# Designing a minibinder against CutA

The target is the divalent-cation tolerance protein CutA from Algiphilus: MSEPLIVLITATEAEAPSLAEALVERRLVACVNIVAPVRSVFRWEGHIESEAEALLVCKTDAGRYDALEVALPALHSYDVPECIAVSTDRALSAYTQWVTEESTPAEGAS

The starting design is a 72-residue minibinder: GNEEAYRKIEALEGRVKPTFQMEVLKRLEENEEGRDPEEIVEEAFEEFSRPSRGTSEFFEESFELMLEALRQ

Computed backbone of the complex, before any changes:
């Protein structure tokens, strides 16, 4: 039995709800928690930047990550979006089953 | 009017970034104050963007297609 993945994606606060809906609608993830505001601190073009963003905490089946990674650039407004998967050690069995079900393409769907 | 702008943006389905299209259509539908549709598209584009993250080519193309459609 594969354990679910937590996938961390960042976006602007304005885009985060639409992006979350698009990901769930396409069954790329089972659900998304949107945490906002999140303060991002990073180096860009030689300077330290500090900006407010939203953090999308996604849950998906381990087998769906490649599909998510391929789809994300067409859905996300950023040139190179943050998309980092974290494996989980243990999860409530019924929850894992639900995540797998909701992040699997419907039978016969293209 | 807002209805004409909505129809023009809606007609772009499949040719523009879907998250951006959905947001623009929502804002046009909620535009009781009669704001300029081009300003609505420009505002949404800026709010979806972060200069330090860059913008995807498809997102930029979507923005230009929307402005072009509204100007016809």
């Amino acid at each position: 039995m594969s354990e679910p993945l937590i996938v961390l994606i960042t976006a602007t606060e304005a885009e985060a709800p639409s992006l979350a809906e698009a990901l769930v609608e396409r069954r790329l993830v089972a659900c998304v928690n949107i945490v906002a505001p999140v303060r991002s601190v990073f180096r860009w073009e030689g300077h330290i930047e500090s900006e407010a963003e939203a953090l999308l905490v996604c849950k998906t089946d381990a087998g769906r990550y490649d599909a998510l990674e391929v789809a994300l650039p067409a859905l996300h407004s950023y040139d190179v979006p943050e998309c980092i998967a974290v494996s989980t050690d243990r999860a409530l069995s019924a929850y894992t089953q639900w995540v797998t079900e909701e992040s699997t393409p419907a039978e016969g769907a293209s | 009017g807002n209805e004409e702008a909505y129809r023009k943006i809606e007609a772009l389905e499949g040719r523009v970034k879907p998250t951006f299209q959905m947001e623009v259509l929502k804002r046009l539908e909620e535009n009781e104050e009669g704001r300029d549709p081009e300003e609505i598209v420009e505002e949404a584009f800026e709010e979806f963007s972060r200069p330090s993250r860059g913008t995807s080519e498809f997102f930029e193309e979507s923005f230009e297609l929307m402005l072009e459609a509204l100007r016809q």

The site spans the target's helical residues E15, S18, L19, A74 and L75, loops carrying T12, A14 and H76 to D79, and strands bearing F42, W44, E51 and E53. The binder meets it with helix 2, the end of helix 3, a long loop and the start of helix 4.

Every structure here is computed, and every verdict on binding comes from rating those models, with nothing measured. Each variant is built on the current lead, the best design so far, and compared with it. Swaps always refer to binder residues.

## The long loop and the approach to helix 2

What does R50K do in the long loop?

Result: It is predicted to be advantageous, and becomes the current lead. Lysine gives up arginine's salt bridge to target E51, but keeps the contacts with target T12 and Y78 and the hydrogen bond to the A52 backbone, and now touches target E53. Elsewhere, binder K17 trades bonds to the target's A74 and H76 backbone for bonds to E15 and S77, and binder P18 settles against target L75. The gain may reflect this wider adjustment.

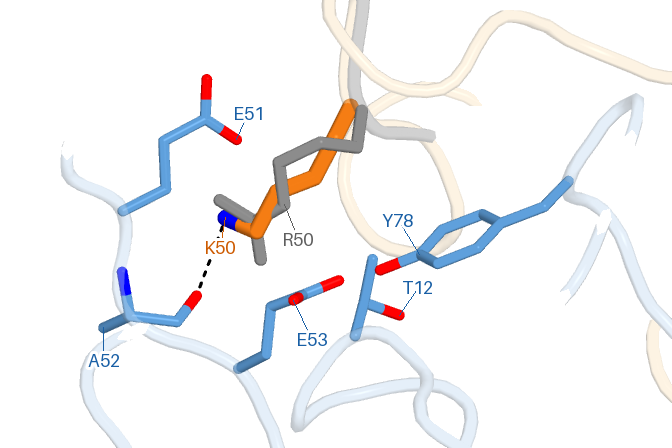
R50K beside target T12, E51, A52, E53 and Y78, with the old side chain gray, the new one orange and target residues blue. Here and below, any dashes link polar atoms that lie close in one sampled model; some don't hold up in repeat predictions, and the text doesn't count them.

How does K17A+P51Y+S56D fare across the two loops?

Result: The combination is predicted to be severely damaging. No reliable bound arrangement emerges, so the new contacts are unknown. Alanine cannot make K17's salt bridge to target E15, tyrosine adds bulk near target W44, and aspartate brings charge to where the binder's backbone pairs with target S77. Any of these could contribute.

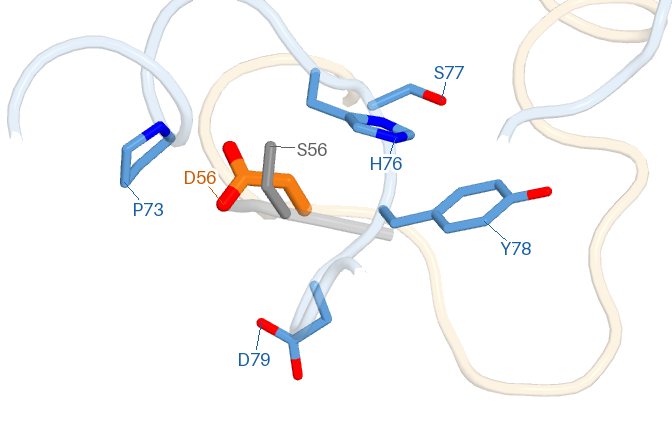
S56D with target P73, H76, S77, Y78 and D79.

What happens with S52G alone, in the long loop?

Result: This swap is expected to hurt. Serine rests against target F42 and W44 and hydrogen-bonds to target E51. Glycine loses that bond and only grazes the rings, which plausibly explains the decline. Binder K17 also loses its bond to target S77.

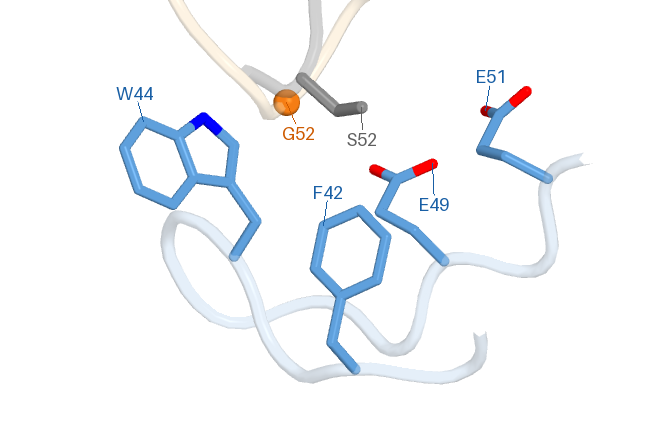
S52G with target F42, W44, E49 and E51.

And K17N+T19V+S52G, which also alters the start of helix 2?

Result: Together they are predicted to stabilize the complex greatly, and all three enter the current lead. N17 drops the salt bridge to target E15 and hydrogen-bonds to the backbone of target A74 and L75. V19 replaces threonine's hydrogen bonds with nonpolar contact, lying against target S18, L19 and L75. The backbone of binder F48 gains bonds to target T12 and S77, while binder R53 loses its backbone bond to target D79.

A methyl in place of a hydroxyl should suit this leucine-lined patch. Since S52G was unfavorable alone, the benefit probably comes from N17, V19 or both.

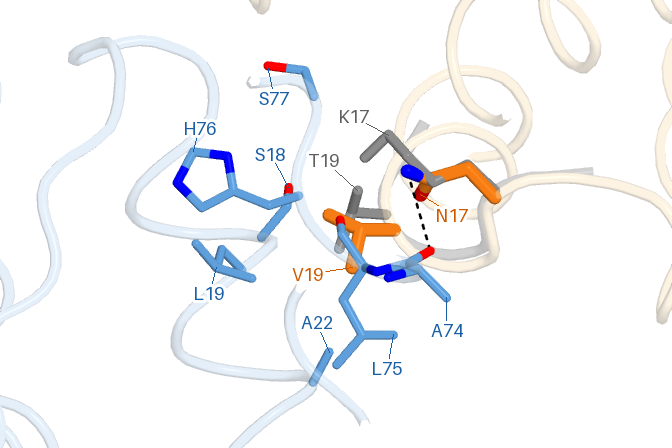
K17N and T19V with target S18, L19, A22, A74, L75, H76 and S77.

## Helix 2 and its surroundings

What follows from V19I+R53W, in helix 2 and the long loop?

Result: The pair is predicted to destabilize the complex sharply. I19 extends to target A22, but binder N17 loses its packing against target L75, and binder E23 its bond to target S18. W53 adds contact with target W44 while forfeiting arginine's salt bridge to target E53. Crowding at 19 or the missing charge pair could be responsible.

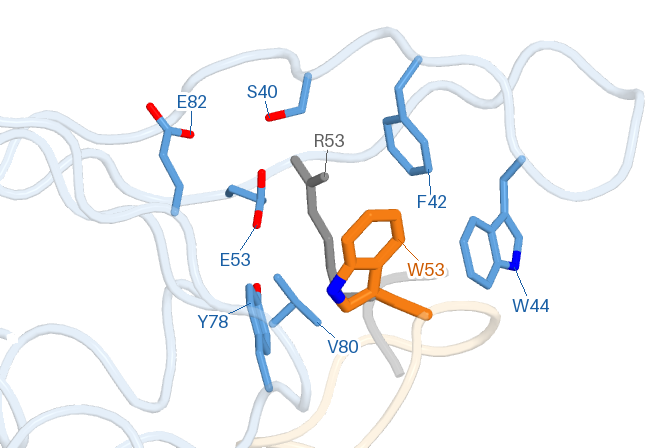
R53W with target S40, F42, W44, E53, Y78, V80 and E82.

What about N17D+V19I+F59H, which also reaches helix 4?

Result: These swaps are expected to hurt badly, and the model cannot place the binder with certainty. Aspartate lacks the amide hydrogens that asparagine can donate to backbone carbonyls, such as those of target A74 and L75. Isoleucine enlarges position 19, and histidine makes the ring beside target S77 more polar. Their effects cannot be separated.

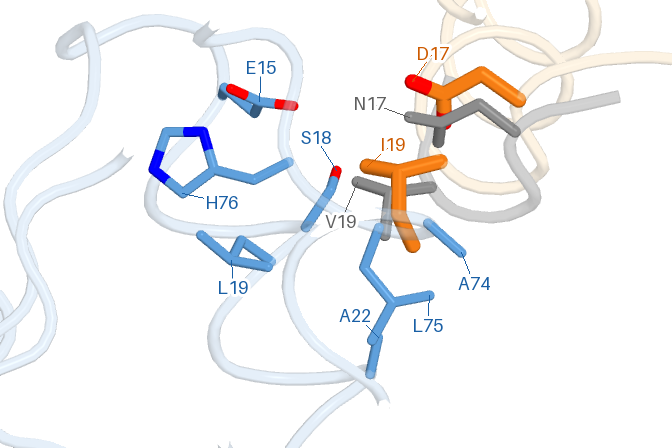
V19I and N17D with target E15, S18, L19, A22, A74, L75 and H76.

How does E3A+S49A, in helix 1 and the long loop, compare?

Result: It is predicted to be tolerated, with little change, and the current lead stays. Position 3 has no lasting contact with the target, and position 49 only brushes target T12 and S77 as either residue. Neither original side chain seems to contribute much.

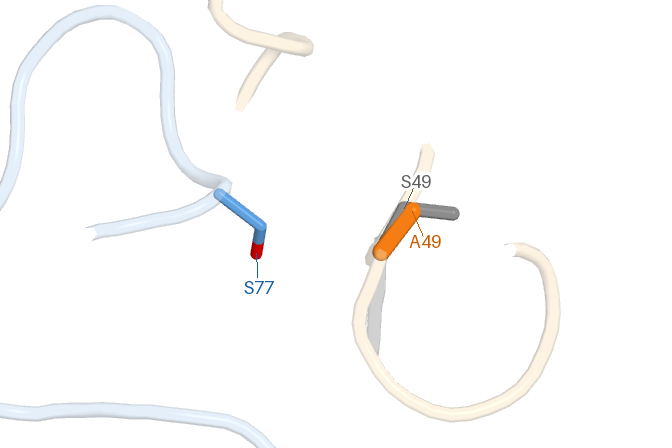
S49A with target S77.

What is the effect of K26R, farther along helix 2?

Result: The predicted effect is neutral, and the swap is not kept. Lysine skims target S18 and E21, while arginine makes no consistent contact. This position appears peripheral.

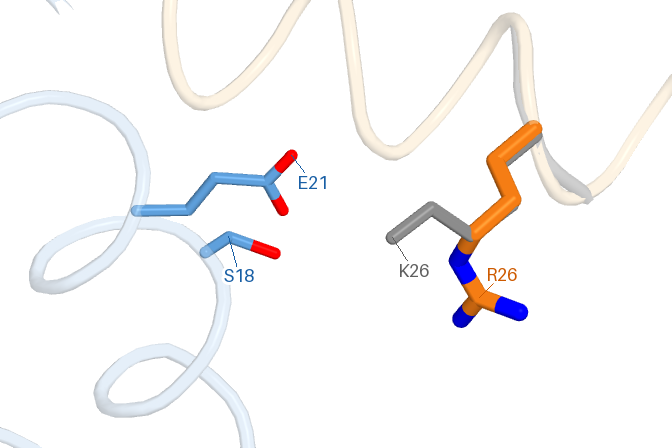
K26R with target S18 and E21.

Where does V19G+T55R, in helix 2 and the long loop, leave the design?

Result: The variant is predicted to be damaging. G19 makes a backbone hydrogen bond to target S18 but has no side chain to cover target L19 and L75. Binder N17 loses its bond to target A74 and binder E23 its bond to target S18, though binder P18 gains contact with target R26. R55, like threonine, stays at the fringe of target S77 to D79. The lost valine packing is the likelier cause, although it is not tested alone.

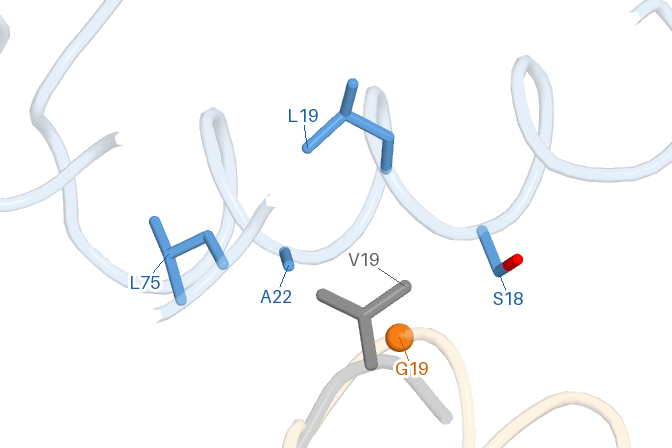
V19G with target S18, L19, A22 and L75.

## Helix 3 and the loop beyond it

What comes of V19F+F48H, in helices 2 and 3?

Result: A large destabilization is predicted, with no dependable model of the complex. Phenylalanine may be too big for valine's place by target L19 and L75. Histidine may be a poor substitute for the larger, nonpolar ring lying over target A14 and E15.

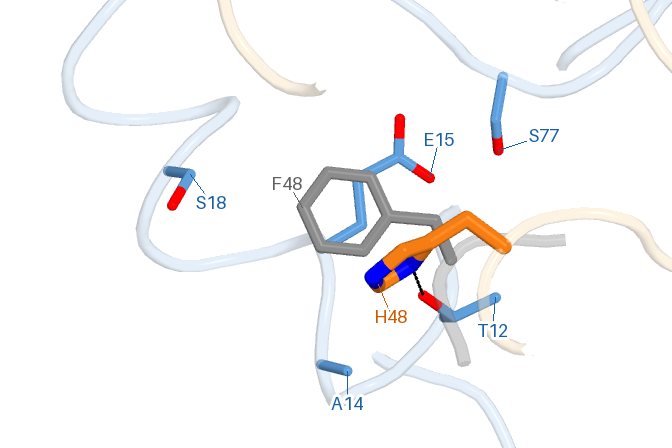
F48H with target T12, A14, E15, S18 and S77.

How does F48I do by itself?

Result: It is expected to hurt. Isoleucine keeps the backbone bonds to target T12 and S77 and still touches target E15, but no longer covers target A14. Binder E47 loses its backbone bond to target T12, and binder K50 its packing against target E51 and Y78. Hydrophobicity alone seems insufficient: the flat ring may also help seat its neighbors.

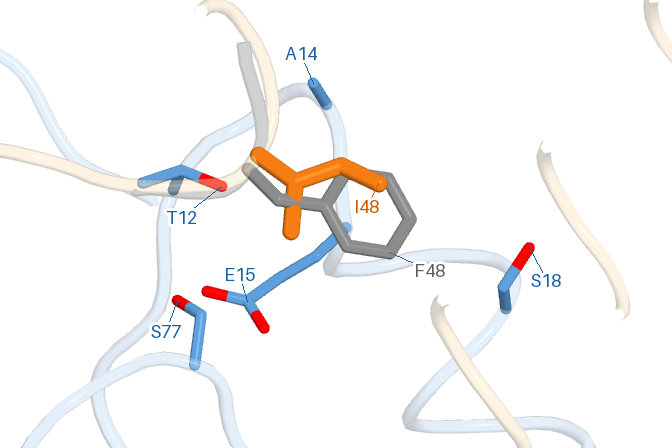
F48I with target T12, A14, E15, S18 and S77.

What does reversing a loop charge with K50E do?

Result: The reversal is predicted to be tolerated, and the current lead is unchanged. In that lead, K50 forms a salt bridge with target E51 and bonds to the target's A52 backbone. Glutamate loses both and puts like charges close together, though it still lies against target E51 and Y78. The contacts do not explain why this costs so little, but positive charge appears dispensable here.

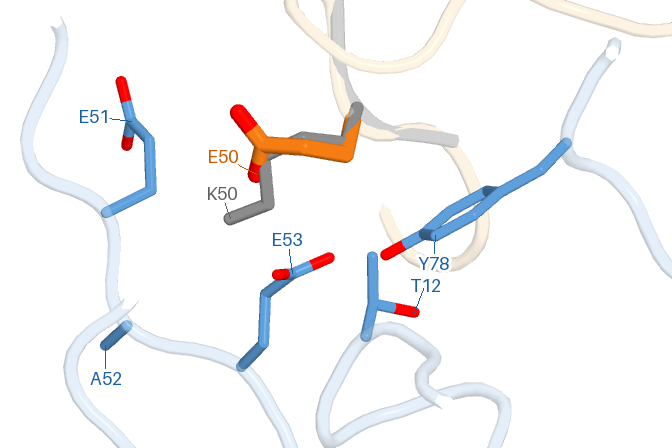
K50E with target T12, E51, A52, E53 and Y78.

What about E23N+K50N, in helix 2 and the long loop?

Result: This pair is expected to help, and both swaps join the current lead. N23 preserves the hydrogen bond to target S18. N50 exchanges the salt bridge for hydrogen bonds to target E51 and E53, and stays against target Y78. A short, neutral amide may fit well between those carboxylates, but removing the charge at 23 could matter too.

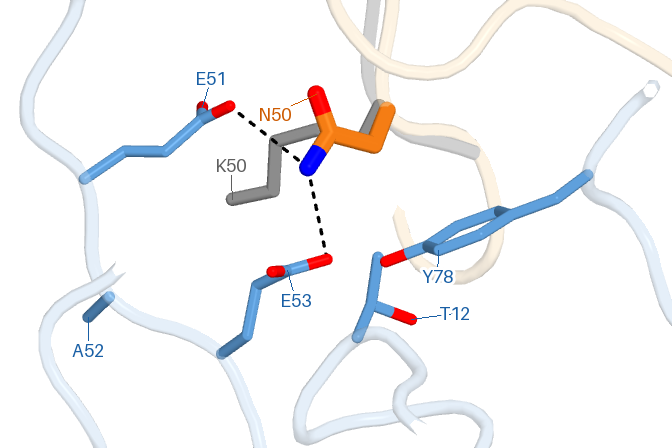
K50N with target T12, E51, A52, E53 and Y78.

## The long loop and helix 4

How does N23S+S49T+F58G, spread over helix 2, the long loop and helix 4, perform?

Result: It is predicted to destabilize the complex. The shorter S23 loses the hydrogen bond to target S18, G58 gives up phenylalanine's contact with target A74, and T49 remains marginal. Binder N50 also loses its bond to target E53. Binder F48 gains contact with target S18, apparently too little to compensate.

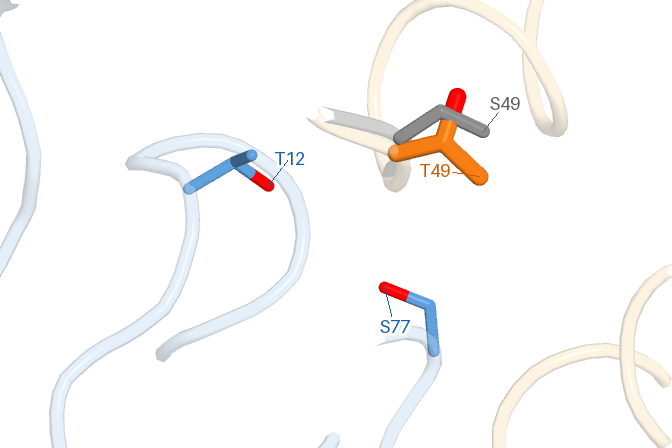
S49T with target T12 and S77.

What happens with F48Y+N50H+S56L, in helix 3 and the long loop?

Result: The prediction is heavily damaging, and no trustworthy binding position is found. Each swap adds bulk: a hydroxyl near target A14 and E15, a ring by target E51 and E53, and a branched chain beside target S77. Crowding is plausible, but no single swap can be blamed.

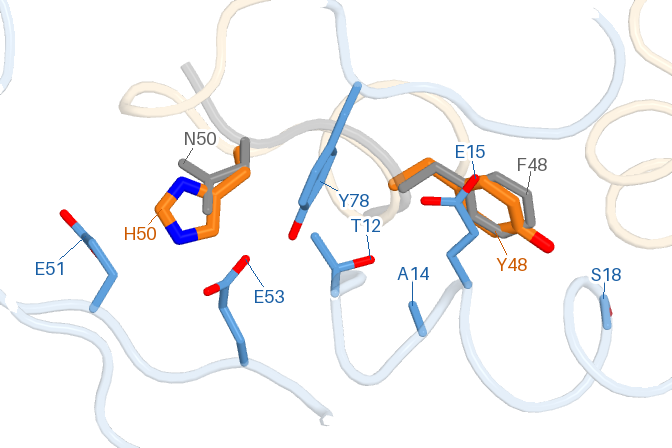
F48Y and N50H with target T12, A14, E15, S18, E51, E53 and Y78.

What does an added methyl in the long loop, S56T, do?

Result: The swap is predicted to be damaging. The backbone hydrogen bond to target S77 survives, so the contacts do not explain the outcome. Threonine's branching may strain the loop as it enters helix 4.

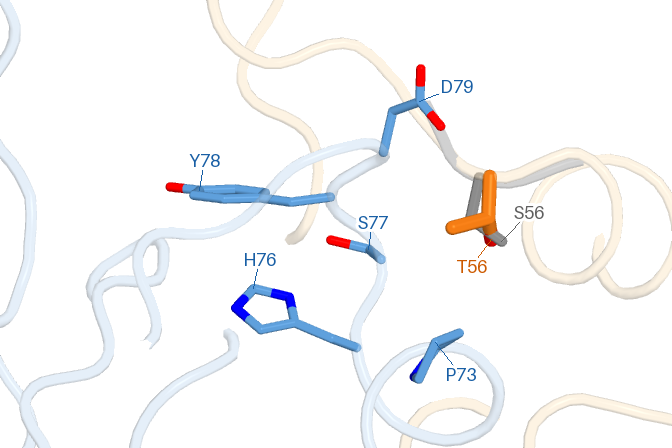
S56T with target P73, H76, S77, Y78 and D79.

How does F58W fare in helix 4?

Result: Tryptophan is expected to hurt. It rests against target A74 just as phenylalanine does, so the larger ring finds no new partner. The contacts give no clear reason for the decline.

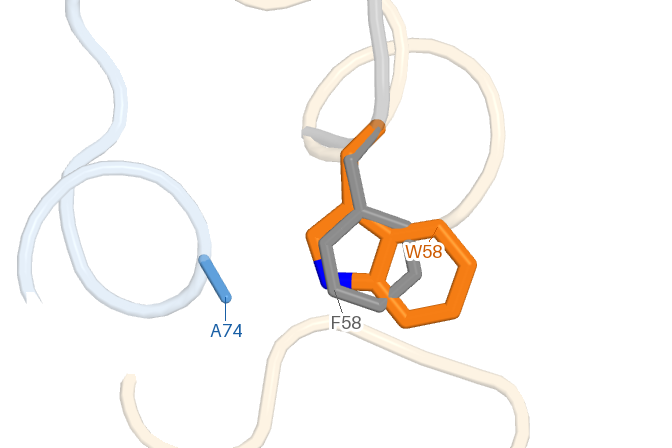
F58W with target A74.

## What CutA wants from a binder

The best design overall carries K17N+T19V+E23N+R50N+S52G: GNEEAYRKIEALEGRVNPVFQMNVLKRLEENEEGRDPEEIVEEAFEEFSNPGRGTSEFFEESFELMLEALRQ

Its modelled interface is confident, and it is predicted to be far more favorable than the start.

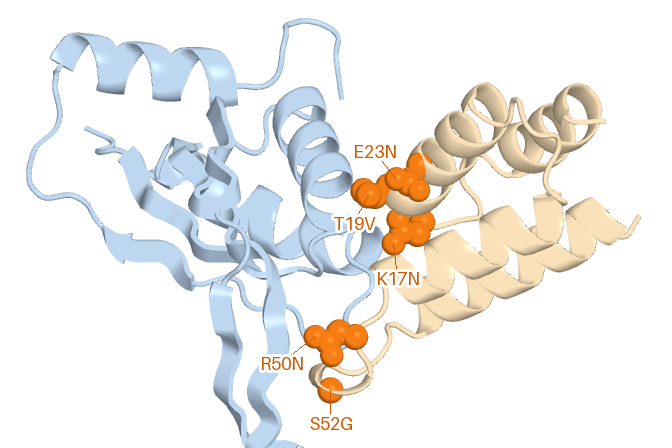
The whole final complex, target pale blue and binder pale orange, with side chains that differ from the start as orange spheres.

Around helix 2, the predictions favor asparagine at binder 17 for the target's A74 and L75 backbone, valine at 19 against target L19 and L75, and a side chain at 23 that can hydrogen-bond to target S18. Variants with glycine, isoleucine or phenylalanine at 19 all fare worse, though each carries other swaps.

Along the target's loops, they favor phenylalanine at binder 48 over target A14 and E15, and intact backbone bonds from binder 47, 48, 54 and 56 to target T12, S77 and D79. Serine is preferred to threonine at 56. Phenylalanine is preferred to tryptophan at 58, beside target A74, while binder F59 rests on target S77.

At the target's acidic strands, the favored design pairs binder N50 with target E51 and E53, and binder R53 with target E53. Its G52 arrived alongside other swaps and is unfavorable when tried alone. Binder positions 3, 26 and 49 appear permissive toward modest swaps. Overall, the predictions favor compact side chains with well-placed hydrogen bonds, and argue against adding bulk at the main contacts or removing the valine and phenylalanine packing.